Client: The target is a carrier domain-containing protein from Magnetococcaceae: MQQATIAAILAEAITELNRQLPAESRLQSQDSETILVGEGGVLDSLSLITLFVAVEEQLQEQLDLSLSLLDAMADEGNMAHFHTLGRLTQWLVEQA

The starting nanobody, numbered sequentially, is: QVKLEESGGGLVQAGGSLRLSCAASGSTSSIFSMGWFRQAPGKEREFVADIRILWGYTYYADSVKGRFTIYRDNYKNTVYLQMNSLKPEDTAVYYCNALDRSTREFYWGQGTQVTVSS

Predicted starting complex, target first:
Amino acid sequence: MQQATIAAILAEAITELNRQLPAESRLQSQDSETILVGEGGVLDSLSLITLFVAVEEQLQEQLDLSLSLLDAMADEGNMAHFHTLGRLTQWLVEQA
Amino acid sequence: QVKLEESGGGLVQAGGSLRLSCAASGSTSSIFSMGWFRQAPGKEREFVADIRILWGYTYYADSVKGRFTIYRDNYKNTVYLQMNSLKPEDTAVYYCNALDRSTREFYWGQGTQVTVSS
């Protein structure tokens, strides 16, 4: 149940981000291997923060989960959790 | 509060090189990324490059890939943009920016002019 909610939050946040990007700059996929942060990723820092702020707001609103994704990324031990959409989804489920 | 000061702009012939610098001062301990945008006359400001301070990853606009390199010094308060193989269409005011993760605000420099003559 929380995994489905978190997946929906991430999907909606990506959809909203893509609406604000030119077509050639959009994330082209939303599967578990879609790269968000790190090697091979296509999001610049502005796009990434826009995505993460939208996700943070929905996590608080829908799940009462207070979490700063930007602060979590600052911890080197968390870097792998942010690499792909699948890894971030799994990590968020564990935080709920 | 973060203050950004750009330097290194100027006039250069097509095919030439310049290196831009951006020094950050103030409350810099929570900066997530630093990078560069540019604005040519009559155009919107566009992304050029950024570097994720903690992760070390770099990202580039397609128009500059292979020609521009962003990097940071070991003291992490200054980023550089090495611009090689410059073209007249690279002519713009180049703005440094920083994203602070604790305030979630973008900070902007005042800009430095790069002019590439043919």
């Amino acid at each position: 149940m929380q995994q489905a909610t978190i997946a929906a939050i991430l999907a909606e946040a990506i959809t909203e981000l893509n609406r604000q990007l030119p077509a050639e700059s959009r994330l082209q996929s939303q599967d578990s291997e879609t790269i968000l942060v790190g090697e091979g990723g296509v999001l610049d820092s502005l796009s990434l923060i826009t995505l993460f702020v939208a996700v943070e707001e929905q996590l608080q609103e829908q799940l009462d989960l207070s979490l700063s994704l930007l602060d979590a990324m600052a911890d080197e031990g968390n870097m792998a959790h942010f690499h792909t959409l699948g890894r971030l989804t799994q990590w968020l489920v564990e935080q709920a | 509060q973060v203050k950004l000061e750009e330097s290194g702009g100027g006039l250069v012939q097509a095919g030439g090189s310049l290196r831009l610098s951006c020094a950050a001062s103030g409350s810099t301990s929570s900066i997530f990324s630093m990078g560069w945008f540019r604005q040519a006359p009559g155009k919107e400001r566009e992304f050029v490059a950024d570097i994720r301070i903690l992760w070390g990853y770099t990202y580039y606009a397609d128009s500059v890939k292979g020609r521009f390199t962003i990097y940071r010094d070991n003291y992490k308060n200054t980023v550089y943009l090495q611009m090689n193989s410059l073209k007249p269409e690279d002519t713009a005011v180049y703005y440094c920016n920083a994203l602070d993760r604790s305030t979630r605000e973008f900070y902007w420099g005042q800009g430095t002019q790069v002019t590439v003559s043919s």

Consultant: All structures and binding outcomes here are computed predictions, not measurements.

Client: What happens to binding when the binder carries Y57K, in CDR2?

Consultant: The starting design has no reliable pose, so Tyr57's partners are unknown. Predicted binding deteriorates, with no trustworthy contacts to explain why.

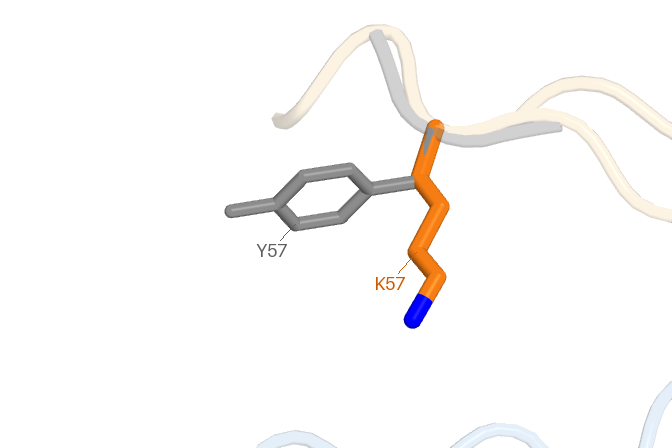
Y57K, with the old binder overlaid on the new pose, the old side chain gray and the new orange; target residues, blue in other close-ups, are too distant to draw. These views use one predicted model apiece and draw its polar contacts as dashes; the text goes by what most predictions agree on, which may be fewer bonds.

Client: Does D50L, also in CDR2, raise, lower or preserve binding?

Consultant: Asp50's contacts are uncertain too. Trading its charge for a hydrophobic side chain lowers predicted binding.

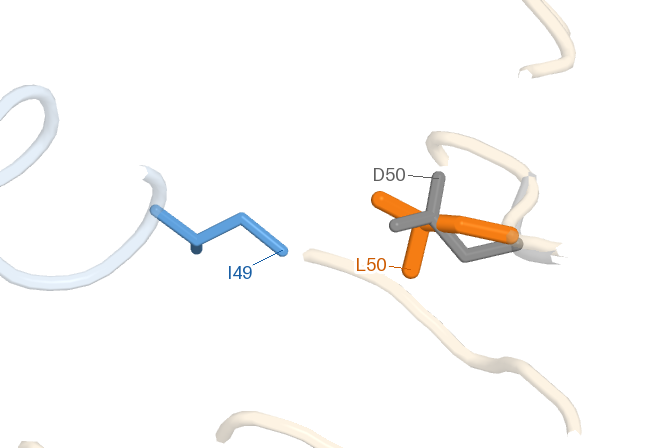
D50L, overlaid near target Ile49.

Client: Does W55M, in the same loop, make a better or a worse binder?

Consultant: Neither; it is predicted to stay comparable. The pose remains unsettled, and Trp55 stays.

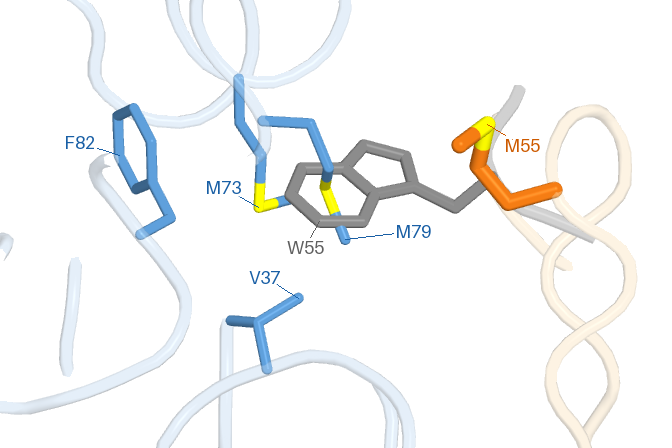
W55M with target Val37, Met73, Met79 and Phe82.

Client: Does Y59G push affinity up or down?

Consultant: Down, in the prediction. Glycine removes this CDR2 side chain and may loosen the backbone, though no dependable pose supports that.

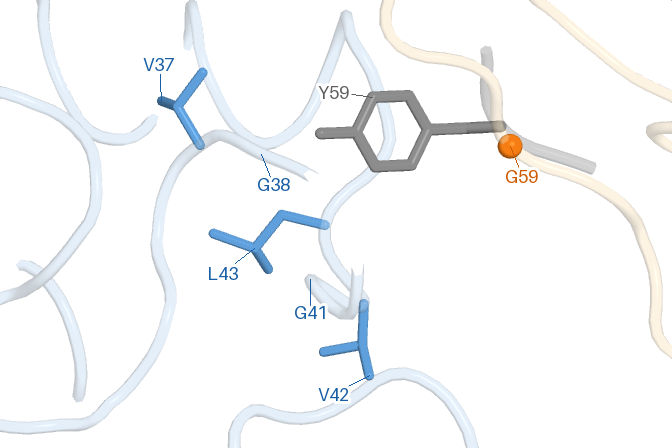
Y59G with target Val37, Val42 and Leu43.

Client: What happens with F32W/Y57P/Y59H, spanning CDR1 and CDR2?

Consultant: Modelled binding deteriorates. With the mutations bundled and the placement unclear, none can be singled out.

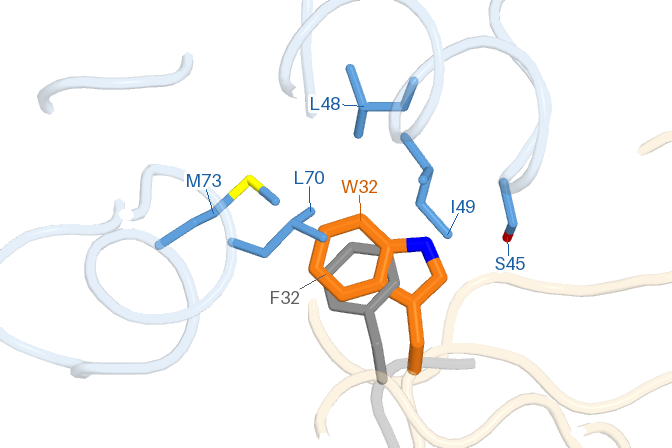
F32W with target Leu48, Ile49, Leu70 and Met73.

Client: Does D50G/Y59S/R104K raise, lower or preserve binding?

Consultant: It is predicted to lower it. Two CDR2 side chains shrink while CDR3 keeps its charge, but their effects cannot be separated.

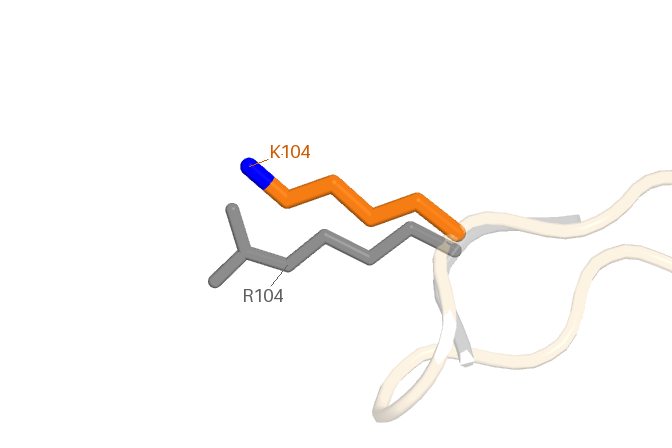
R104K, overlaid, with no target residue nearby.

Client: Is the binder better or worse with R104M alone?

Consultant: Worse, as computed. Losing this CDR3 charge might matter, but neither version docks convincingly.

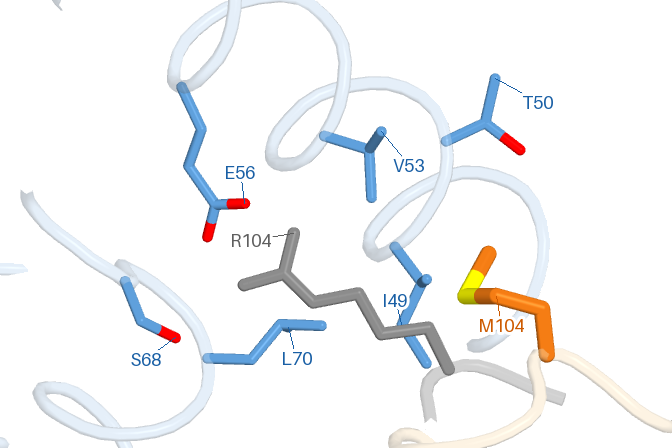
R104M with target Val53, Glu56, Ser68 and Leu70.

Client: Is affinity up or down with F32Y/S33R/D50N?

Consultant: It is expected to go down. CDR1 gains bulk and a positive charge while CDR2 loses a negative one; the cause is unresolved.

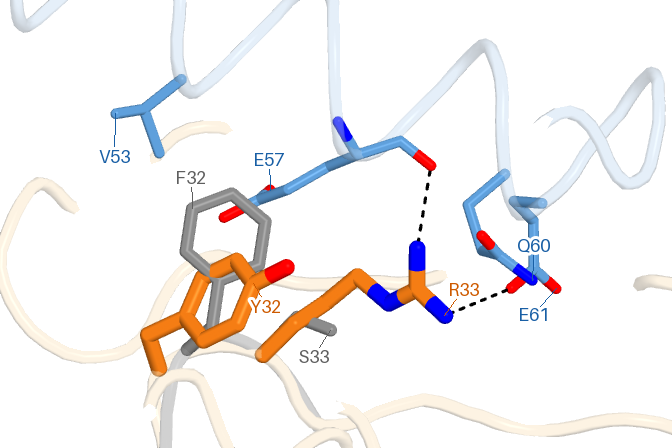
F32Y/S33R, overlaid near target Val53, Glu57, Gln60 and Glu61.

Client: What happens to binding with F32T?

Consultant: Predicted binding deteriorates. A small polar side chain replaces a CDR1 aromatic ring, still without a credible pose.

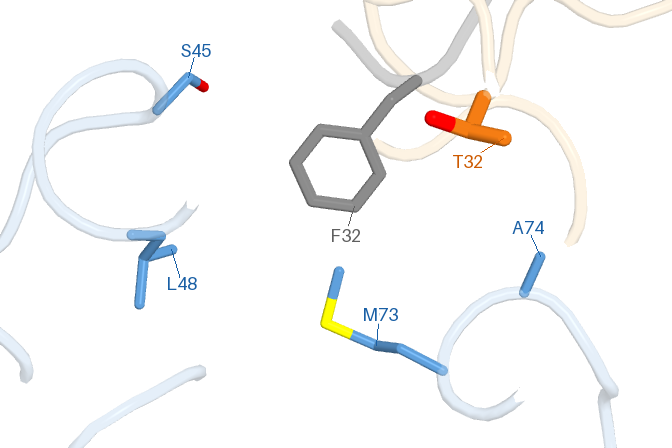
F32T with target Ser45, Leu48, Met73 and Ala74.

Client: Does F32Y raise, lower or preserve it?

Consultant: It lowers it, by prediction. Tyrosine adds only a hydroxyl, so both substitutions suggest that this position prefers a nonpolar ring.

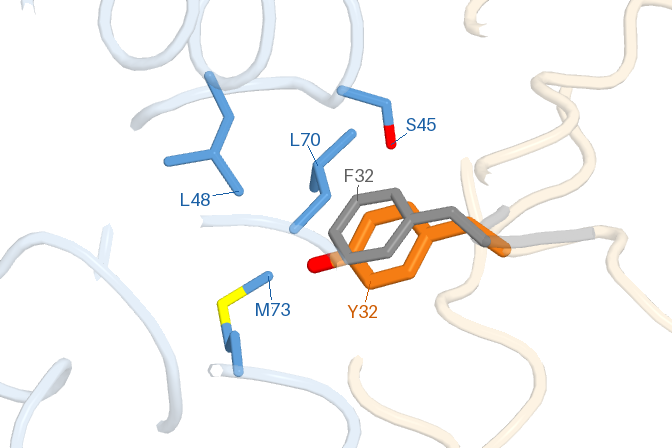
F32Y with target Ser45, Leu48, Leu70 and Met73.

Client: Does Y57I/L99R/R101S, across CDR2 and CDR3, make a better or a worse binder?

Consultant: A worse one, as modelled, with no reliable contacts to interpret. The starting design is still the running best.

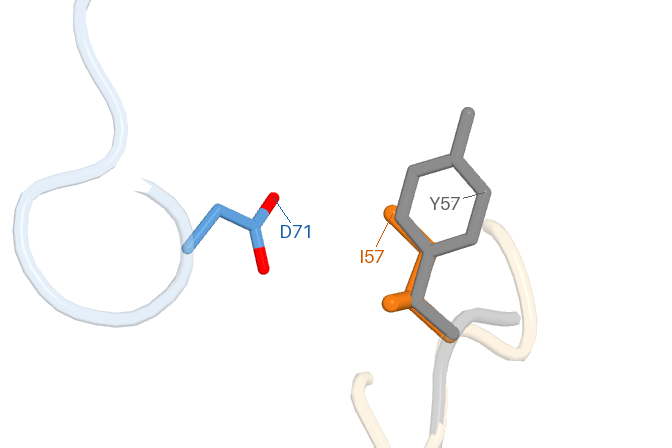
Y57I, overlaid near target Asp71.

Client: Does W55F push affinity up or down?

Consultant: Neither direction, the prediction suggests. Like methionine, phenylalanine seems a tolerable hydrophobic substitute in this poorly placed binder. Trp55 is kept.

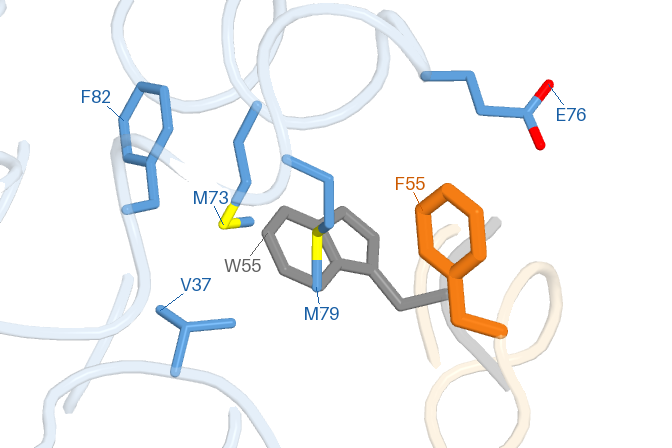
W55F with target Val37, Met73, Met79 and Phe82.

Client: What happens when the binder carries Y59L?

Consultant: Tyr59 has no established partners at this stage. Predicted binding improves, making this the running best. Leu59 rests against Val42, Leu43 and Asp44 in a target loop. Since glycine fares worse, the site plausibly needs some hydrophobic bulk, with leucine fitting better than tyrosine.

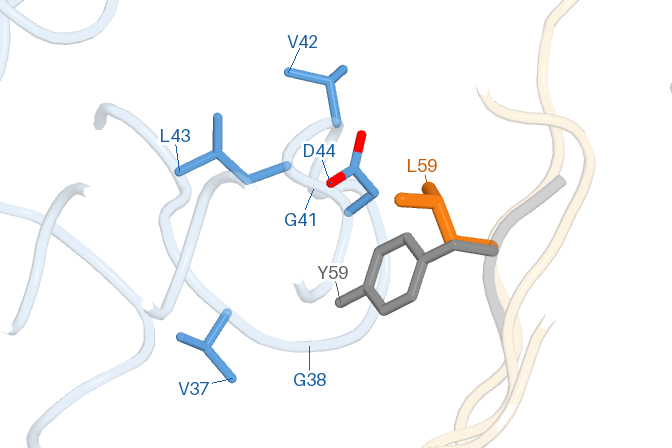
Y59L with target Val42, Leu43 and Asp44.

Client: On that design, does R52F raise, lower or preserve binding?

Consultant: Arg52, in CDR2, hydrogen-bonds to target Ser45 and the backbone of target Leu43. The mutation raises predicted binding greatly and is carried forward. Phe52 lies against target Asp44, Ser45 and Leu48, where the loop meets a helix. Binder Trp55 gains contact with target Gly38 and Phe82, while binder Asp50 comes near the like-charged target Asp44. Burying a rigid ring in place of a flexible, strongly hydrated arginine probably outweighs that repulsion and the lost hydrogen bonds.

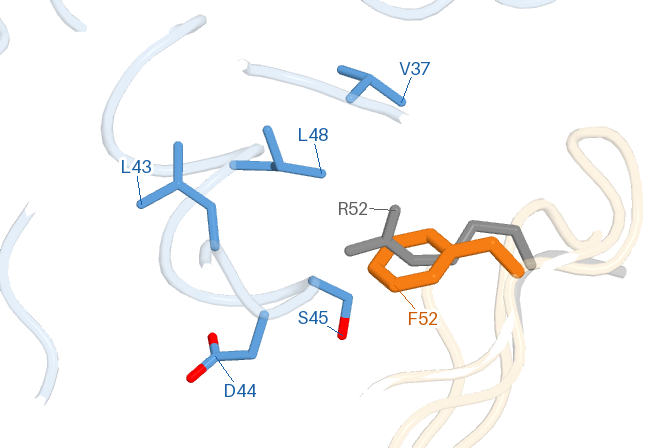
R52F with target Leu43, Asp44, Ser45 and Leu48.

Client: Does R101M make a better or a worse binder?

Consultant: Arg101, in CDR3, touches target Leu70 and Ala74 and forms a salt bridge with Asp71. The prediction is a better binder, which becomes the running best. Met101 gives up the bridge, keeps the other contacts and adds target Met73. Binder Phe32 now meets target Ala74, and binder Leu54 meets target Met79. Binder Trp55 trades packing against target Met73 for a hydrogen bond to its backbone. Methionine likely suits this largely nonpolar helical surface and lets its neighbors settle.

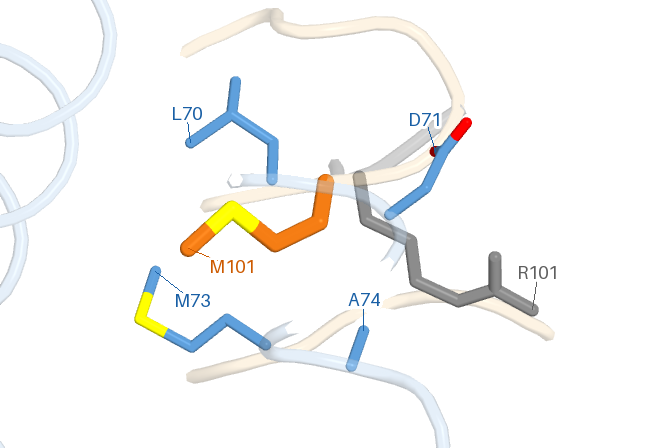
R101M with target Leu70, Asp71, Met73 and Ala74.

Client: Does L54K push affinity up or down?

Consultant: Leu54, in CDR2, sits against target Ala74 and Met79. Computed affinity goes down, so the running best stands. Lys54 only grazes Ala74. Binder Trp55 loses target Gly38, and binder Met101 loses target Ala74. A charged side chain probably covers this hydrophobic patch less well.

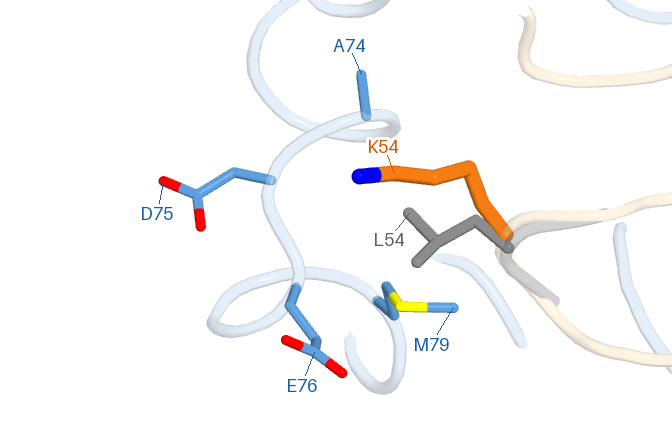
L54K with target Ala74, Asp75, Glu76 and Met79.

Client: What happens with L54K/L99S/F106Y?

Consultant: Leu54 again starts on target Ala74 and Met79. In CDR3, Leu99 contacts target Ser45 and Ile49, and Phe106 contacts target Ser45 and Leu46. Predicted binding improves, and all three mutations join the running best.

Lys54 and Ser99 merely brush the old partners. Tyr106 keeps the ring's contacts, hydrogen-bonds to target Ser45 and reaches target Ile49, as binder Met101 now does too. Because L54K alone is unfavorable, the gain presumably comes from the CDR3 pair. Perhaps the smaller serine makes room for tyrosine, but this round isolates neither.

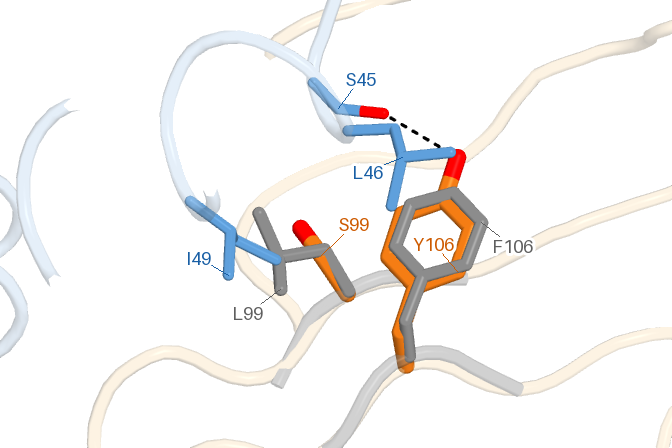
L99S/F106Y with target Ser45, Leu46 and Ile49.

Client: Does L59Y raise, lower or preserve binding?

Consultant: Leu59 lies on target Val42, Leu43 and Asp44. Restoring tyrosine lowers predicted binding sharply, so leucine stays. Tyr59 keeps those partners and adds target Gly41, and binder Ser33 gains a hydrogen bond to target Ser45. However, binder Trp55 loses target Gly38 and His83, and binder Met101 loses target Ala74. The larger ring may shift the binder enough to spoil packing elsewhere, so extra local contact need not mean a better fit.

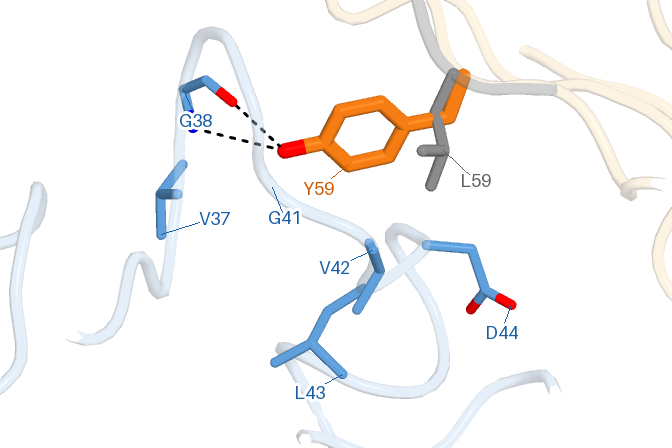
L59Y with target Gly41, Val42, Leu43 and Asp44.

Client: Which design is best overall?

Consultant: The one carrying R52F/L54K/Y59L/L99S/R101M/F106Y. It is predicted to bind far better than the start, with a confidently modelled interface: QVKLEESGGGLVQAGGSLRLSCAASGSTSSIFSMGWFRQAPGKEREFVADIFIKWGYTLYADSVKGRFTIYRDNYKNTVYLQMNSLKPEDTAVYYCNASDMSTREYYWGQGTQVTVSS

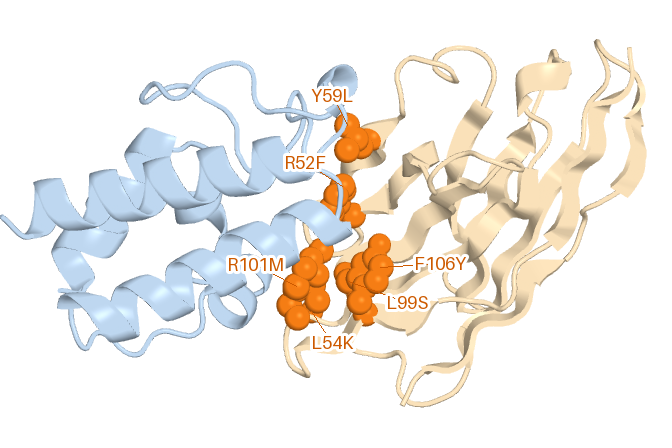
The final complex, with the target pale blue, the binder pale orange and the mutated side chains as orange spheres.

Client: What does this target want from a binder?

Consultant: The predictions favor well-fitted hydrophobic side chains: leucine at binder position 59 against the target's Val42 to Asp44 loop, phenylalanine at 52 by target Ser45 and Leu48, and methionine at 101 among target Ile49, Leu70, Met73 and Ala74. Single mutations support each.

Other aromatics extend the modelled interface. Binder Phe32 covers target Met73 and Ala74, while binder Trp55 spans target Val37, Gly38, Met79, Phe82 and His83. Binder Tyr57 follows target Val37 to Glu39, hydrogen-bonding to the backbone. Framework Phe37 and Phe47 meet target Leu46 and Asp44, respectively.

Polar groups are favored where they have partners. Binder Asp50 and Tyr106 hydrogen-bond to target Ser45, and binder Arg104 makes a salt bridge with target Glu56 and a hydrogen bond to target Ser68.

The predictions argue against tyrosine or glycine at 59, arginine at 52 or 101, threonine or tyrosine at 32, and lysine at 57 or, on its own, at 54. They also discourage adding hydrophobicity everywhere: D50L and R104M both fare worse, though only the starting design carries those comparisons.